The target was a response regulator transcription factor from Chloroflexota.

Target sequence: MAKILIVDDDVHVTTLLKRFLSSEGYEVTAINQSSKAIQTANSIQPDLIILDLMMPQPDGFKVCRMLREDPNYTKTPILIITALDDSNSRANVFGANDYLTKPFNLDELVARISALLDA

Starting minibinder sequence: MSEEERKEIEEMIAFLEQPIQWQKDALKRYKKLYKKGKLSKEALEATARKFKWLLEMREEYREELKAQ

Co-folded model of the target and the binder:
């Protein structure tokens, strides 16, 4: 059973995603405080991280960079899910594997997660 | 139920309107592809199940509001 960590300060997003992905058979941990992202990843050892960019500091750009600078997470898939649909913002996401703009349909979410876990 | 709890439920119901609409649009597109023979019945059914799942999640919150 794949373990997914969700980091997003929007409680509505984490509520939806945790319930949906749990119903799809994933083991899901969701946090709303980006400052706890590394600590939580260390605790649960996720197979995939879903990360929002627009969060209070550290923002998702910094969290993504911190994960990739950590040797434990150089290969862990990171899926960015964010409201930012600016090509400049997407160009600044160091080390992320894929992205989705919010809101997104659930088929697209499952397809991206499945592809990242299979790679 | 506190006023804060009621507001949080109302906000979640409002939040769900966009994912519901996106899934409804996907289902509409998938029905057209299925009729053209370009999508499996299994894929169409999976999309429909996700639409129903979202509607049921919203209804659960609506029922919480009525359970005063």
């Amino acid at each position: 059973m794949a373990k997914i960590l969700i980091v997003d300060d929007d409680v509505h997003v984490t509520t939806l995603l945790k319930r949906f992905l749990s119903s799809e058979g994933y083991e899901v941990t969701a946090i709303n405080q980006s400052s706890k992202a590394i600590q939580t990843a260390n605790s649960i050892q996720p197979d995939l991280i879903i990360l929002d960019l627009m969060m209070p500091q550290p923002d998702g750009f910094k969290v993504c960079r911190m994960l990739r600078e950590d040797p434990n997470y150089t290969k862990t898939p990171i899926l960015i899910i964010t409201a930012l649909d600016d090509s400049n913002s997407r160009a600044n996401v160091f080390g992320a594997n894929d992205y989705l703009t919010k809101p997104f349909n659930l088929d697209e979410l499952v397809a991206r997660i499945s592809a990242l876990l299979d790679a | 139920m506190s006023e804060e709890e009621r507001k949080e439920i109302e906000e979640m119901i409002a939040f769900l309107e966009q994912p519901i609409q996106w899934q409804k649009d996907a289902l509409k597109r998938y029905k057209k592809l299925y009729k053209k023979g370009k999508l499996s019945k299994e894929a169409l059914e999976a999309t429909a199940r996700k639409f129903k799942w979202l509607l049921e999640m919203r209804e659960e919150y609506r029922e919480e509001l009525k359970a005063q």

All structures and outcomes here were computed predictions, and none was measured in an assay.

The first round introduced L54E, and the variant was predicted to bind the target far less tightly than the starting design, which remained the incumbent. Leu54, on the binder's second helix, had packed against the target's Leu106. With glutamate there, the binder could not be placed reliably on the target. The likely cause was the cost of burying a carboxylate, which must shed water and gains no polar partner from a leucine side chain.

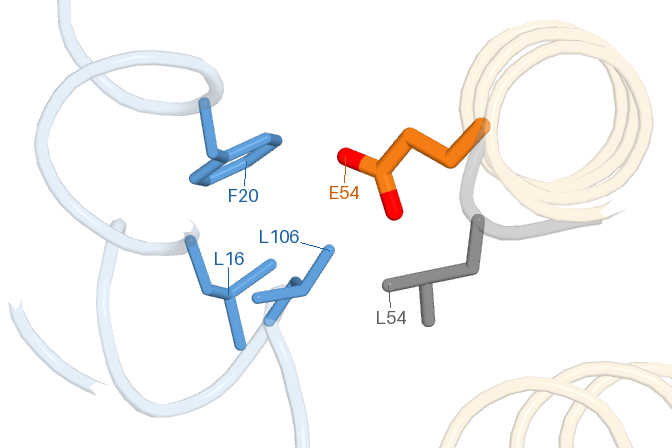
L54E is laid onto the earlier design's pose, with the old side chain in gray, the new one in orange and target residues Leu16, Phe20 and Leu106 in blue. Each close-up shows one of several predicted models, with close polar atoms joined by dashes; the text counts only contacts that most of the models share.

Carrying A46L, the binder was predicted to bind worse than the incumbent. Ala46, on its second helix, only grazed the target's Asp107, and leucine did no more. The larger hydrophobic side chain thus gained no packing, although the contacts did not explain why it did harm.

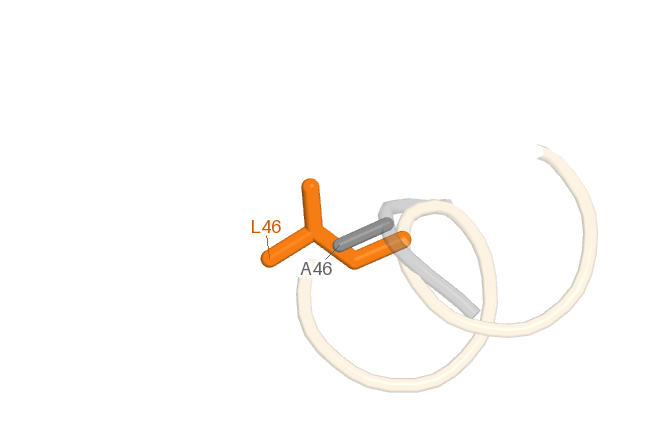
The A46L site is shown with no target residue near enough to be drawn.

With A26D installed, the design was modelled as a far inferior binder. Ala26, on its first helix, had rested against the target's Asn105. Aspartate formed a hydrogen bond to that asparagine, but also brought a negative charge close to the target's Asp107. Repulsion between the carboxylates, perhaps compounded by crowding at a site suited to a methyl group, probably outweighed the new bond.

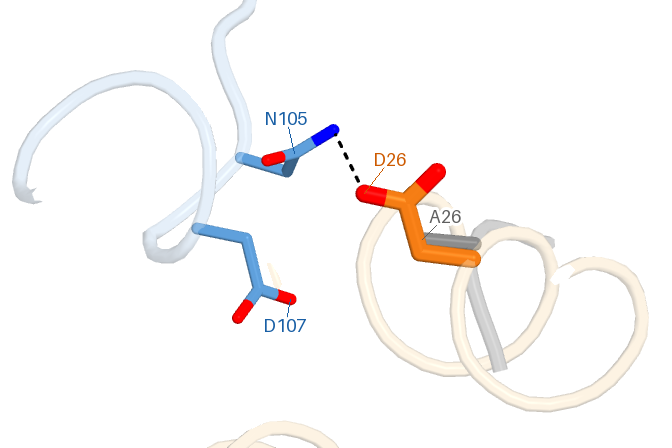
A26D is shown with target residues Asn105 and Asp107.

With W22S, the computed affinity stayed about where it was, and the edit was not kept. Trp22, on the binder's first helix, had lain against the target's Pro103. Serine instead made a hydrogen bond to the backbone of the target's Phe104, while the binder's Lys50 gained packing against the target's Val110. These contacts may have made up for the loss of the large ring.

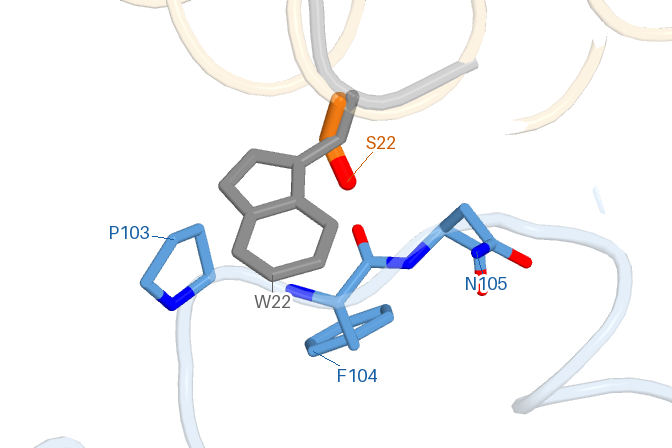
W22S appears beside the target's Pro103, Phe104 and Asn105.

When the binder took on Q23T, the result was a large predicted loss of binding. Gln23, on its first helix, had formed hydrogen bonds to the target's Asp107 and to the backbone of the target's Leu106. The variant had no dependable bound arrangement. Threonine is also polar, but it is shorter and branches near the backbone, so it presumably could not reach the same partners.

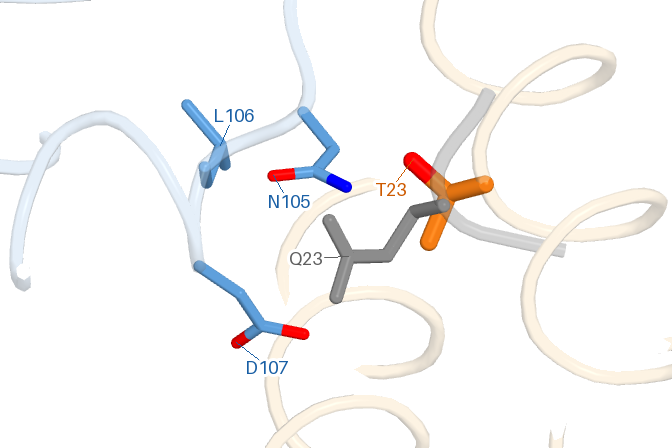
Q23T is drawn with target residues Asn105, Leu106 and Asp107.

Against the target, the Y61W variant was predicted to perform about on par with the incumbent, which stayed in place. Tyr61, on the binder's second helix, had only brushed the target's Thr15 and Arg19, and tryptophan did likewise. At this peripheral position, a larger ring apparently found little more to hold.

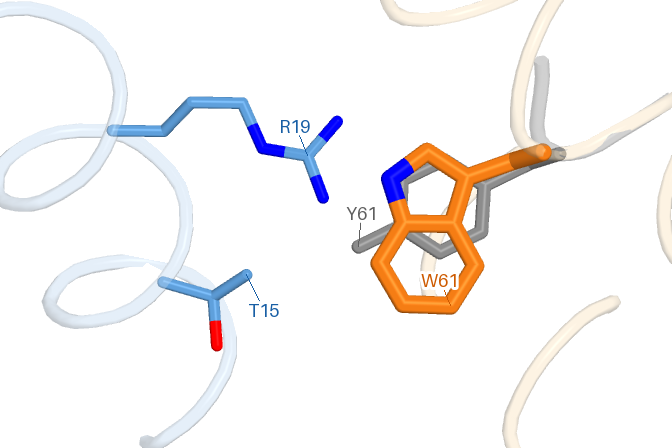
Y61W is shown near the target's Thr15 and Arg19.

The complex between the target and the F15H variant was predicted to be far weaker than that of the incumbent. Phe15, on the binder's first helix, had packed against the target's His12, Val13 and Leu16. Histidine left the binder's placement uncertain. Its ring is aromatic but smaller and more polar, and was probably a poor match for this largely nonpolar patch.

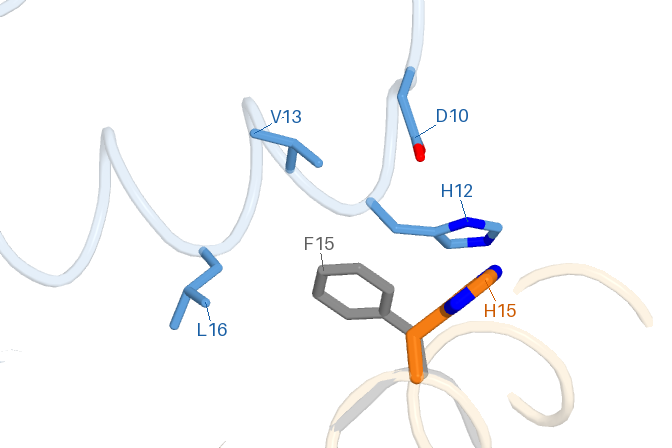
F15H is overlaid on the earlier pose beside target residues Asp10, His12, Val13 and Leu16.

Carrying F15E, the binder was expected to bind far worse than the incumbent. The phenyl ring that had covered the target's His12, Val13 and Leu16 was again removed, and no convincing complex emerged. Glutamate offered a charge in place of a broad hydrophobic face, which likely made it both costly to bury and ineffective at packing.

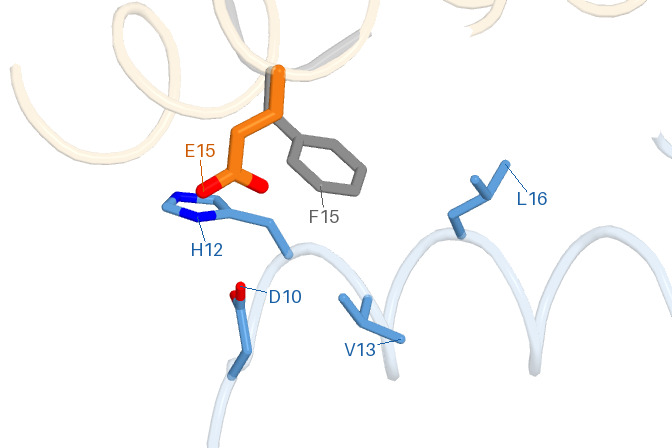
F15E is placed on the earlier pose with the target's Asp10, His12, Val13 and Leu16.

With T47S installed, the design was predicted to be a superior binder, and it became the incumbent. Thr47, on the binder's second helix, had both hydrogen-bonded to the target's Asp107 and packed against it. Serine retained only the hydrogen bond, but the binder's Tyr30 now packed against that aspartate and its Lys50 reached the target's Val110. Removing a methyl group may have let the neighbouring side chains settle closer while preserving the useful hydroxyl. The Lys50 contact had also appeared with W22S, without a net benefit, so it was no guarantee of improvement.

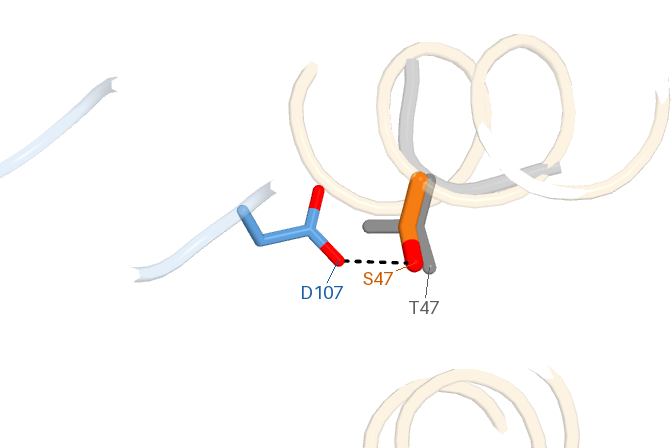
T47S is shown with the target's Asp107.

With A26K added to the design that now carried T47S, the predicted affinity fell sharply. The binder's Ala26 had sat against the target's Asn105, whereas the lysine variant could not be positioned with confidence. A positive charge might seem attractive near the target's Asp107, yet both charges had now fared badly here. The simplest inference was that the site needed a small, uncharged side chain.

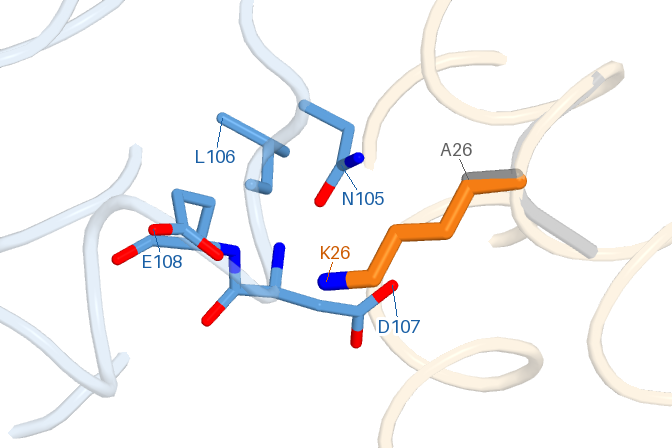
A26K is laid onto the earlier pose near target residues Asn105, Leu106, Asp107 and Glu108.

When the binder took on L54R, the result was a severe loss of modelled binding. Its Leu54 had met the target's Leu106, and arginine yielded no trustworthy binding geometry. Taken with the glutamate result, this suggested that the hydrophobic contact could not accommodate a charge of either sign.

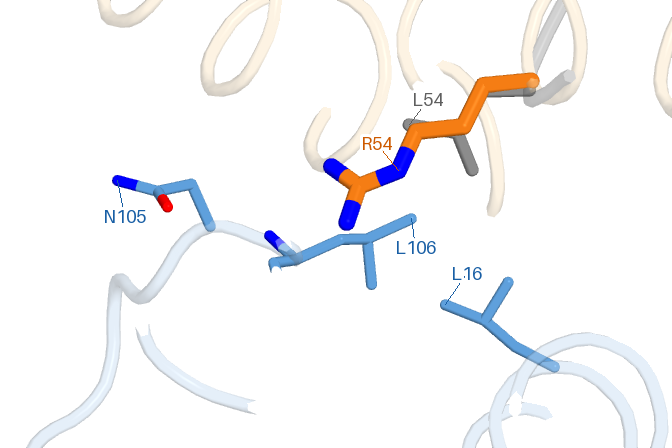
L54R is overlaid on the earlier pose with the target's Leu16, Asn105 and Leu106.

Against the target, the W53F variant was predicted to perform better than the incumbent, and the edit was carried forward alongside T47S. In the incumbent, Trp53 on the second helix had packed against the target's Leu16, Arg19 and Phe20 and hydrogen-bonded to its Ser23. Phenylalanine kept only the packing with Arg19 and Phe20. The smaller ring may have fitted more comfortably against these two residues, but the contacts alone did not account for the gain.

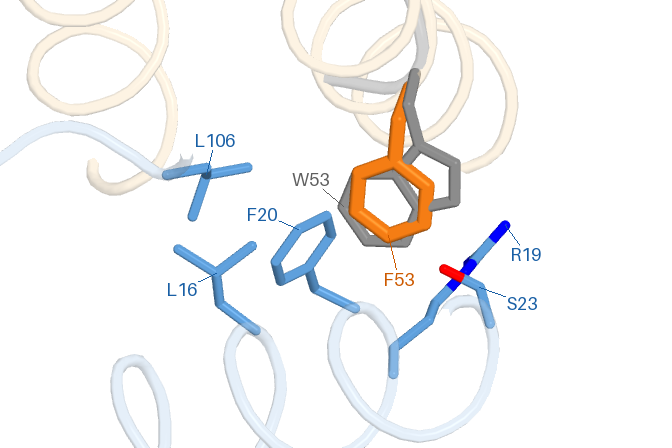
W53F is drawn among target residues Leu16, Arg19, Phe20, Ser23 and Leu106.

In the next round, the F15M variant was computed to bind the target much less tightly than the incumbent. Methionine preserved the packing against the target's His12 and Leu16 but lost its Val13. The binder's Glu8 gained a hydrogen bond and packing with that histidine, and its Glu11 packed there too, without making up the difference. Hydrophobicity alone therefore seemed insufficient at position 15, where the flat shape of the phenyl ring probably mattered as well.

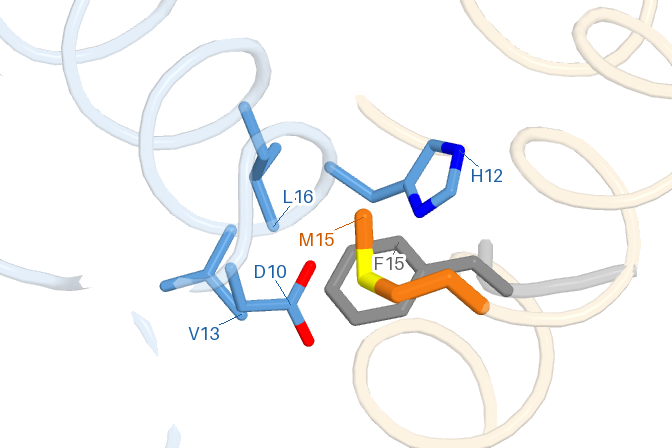
F15M is shown with the target's Asp10, His12, Val13 and Leu16.

Carrying E11F, the binder was predicted to bind worse than the incumbent. Glu11, on its first helix, had made only glancing contact with the target's His12, and phenylalanine engaged it no further. The contacts gave no clear reason for the decline, though leaving a hydrophobic ring exposed to water may have contributed.

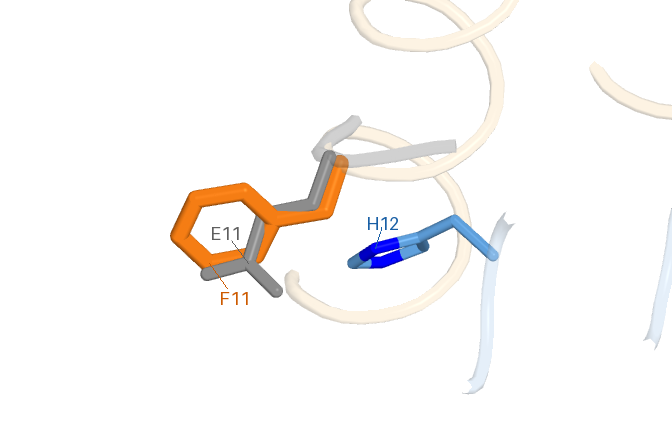
E11F appears next to the target's His12.

With R29Q installed, the design was modelled as a roughly equivalent binder, and the incumbent was retained. Arg29, on the binder's first helix, had lightly touched the target's Asn105, while glutamine made no lasting contact with the target. Neither that touch nor the positive charge appeared to contribute much.

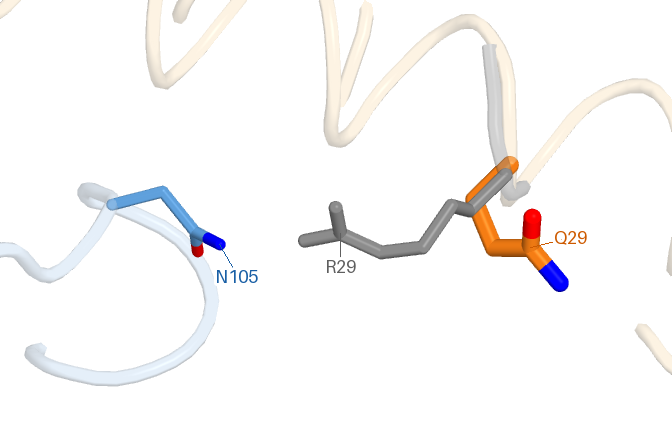
R29Q is shown with the target's Asn105.

With L54F, the computed affinity fell steeply. Phenylalanine kept the leucine's contact with the target's Leu106 and added the target's Leu16, and the binder's Phe53 also gained packing against both. Meanwhile the binder's Pro19, on the first helix, lost its contact with the target's Leu16. The bulkier ring may have disturbed the way the two helices sat together on the target, so that additional contacts came at the expense of overall fit.

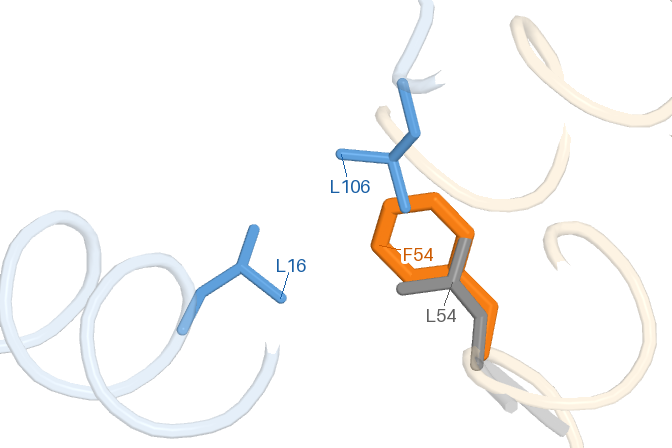
L54F is drawn with target residues Leu16 and Leu106.

When the binder took on Y61F, there was essentially no change in predicted binding, and the edit was not adopted. In this incumbent, Tyr61 merely skimmed the target's Thr15, whereas phenylalanine packed against the target's Arg19. As with tryptophan earlier, the choice of aromatic ring seemed to matter little at this edge of the interface.

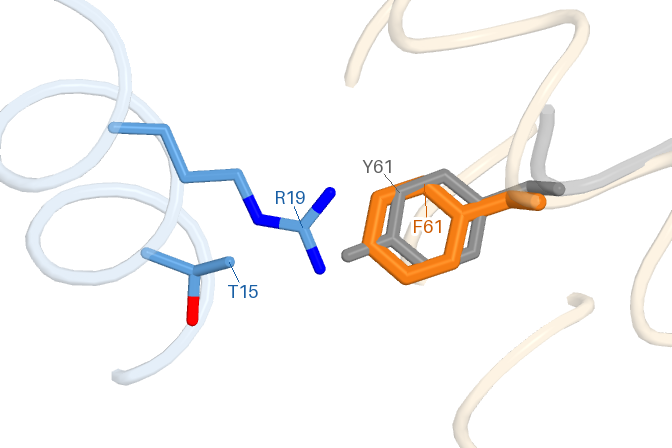
Y61F is shown beside the target's Thr15 and Arg19.

Against the target, the L16R variant was predicted to perform far worse than the incumbent. The binder's own Leu16, on its first helix, had only marginal contact with the target's Leu16, yet arginine left the complex without a well-defined arrangement. So slight a contact could hardly explain the loss. The leucine may instead have supported the packing between the binder's helices.

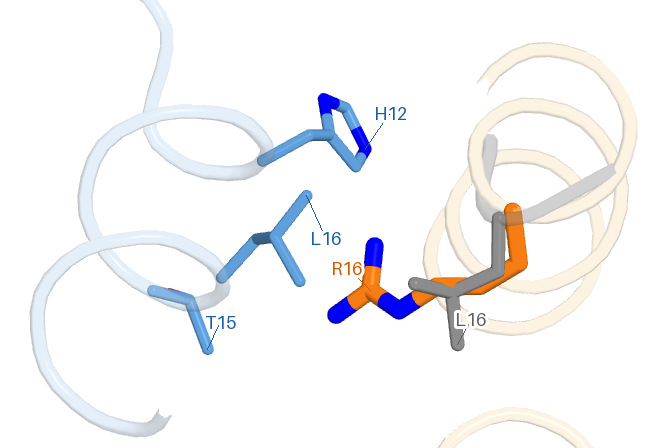
The binder's L16R edit is shown with target residues His12, Thr15 and Leu16.

The complex between the target and the L16S variant was predicted to be much weaker than that of the incumbent. Serine lost the faint contact with the target's Leu16 and made no other that persisted. The binder's Glu11 gained packing against the target's His12, while the binder's Met57 lost the target's Thr15. These shifts, and the poor showing of both a small polar residue and a long charged one, were consistent with a structural role for the leucine.

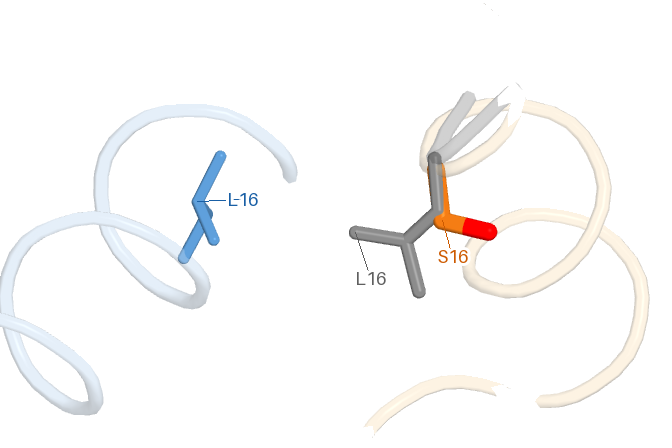
The binder's L16S edit is shown with the target's Leu16.

The best design overall carried T47S and W53F, and it was predicted to bind far better than the starting design, with a confidently modelled interface.

Final sequence: MSEEERKEIEEMIAFLEQPIQWQKDALKRYKKLYKKGKLSKEALEASARKFKFLLEMREEYREELKAQ

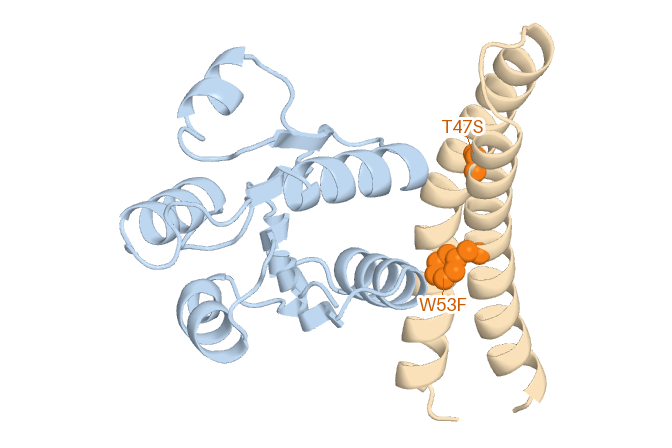
The whole final complex shows the target in pale blue and the binder in pale orange, with the side chains changed by T47S and W53F as orange spheres.

The predictions favored a binder that covered the target's nonpolar surface with closely fitted side chains. The binder's Phe15 spanned the target's His12, Val13 and Leu16, and histidine, glutamate and methionine were all poor substitutes. Against the target's Leu106, binder position 54 favored leucine over either charge or a larger ring. Against the target's Arg19 and Phe20, position 53 favored phenylalanine over tryptophan. The binder's Met12, Pro19 and Met57 completed the packing around the target's Leu16, although they were never varied.

Around the target's Asn105 and Asp107, the predictions favored precise polar contacts with little spare bulk: glutamine at binder position 23 for its hydrogen bonds, serine at 47 for a compact hydroxyl, and a small, neutral alanine at 26. Salt bridges, also untested by edits, joined the binder's Lys50 and Glu60 to the target's Asp107 and Arg19, respectively.

Binder positions 22, 29 and 61 tolerated the edits tried. The changes to avoid, on these predictions, were charges at 15, 26 or 54, polar replacements for the binder's Leu16, and added hydrophobic bulk at the peripheral positions 11 and 46. Both predicted gains came from making a side chain smaller while keeping its chemical character.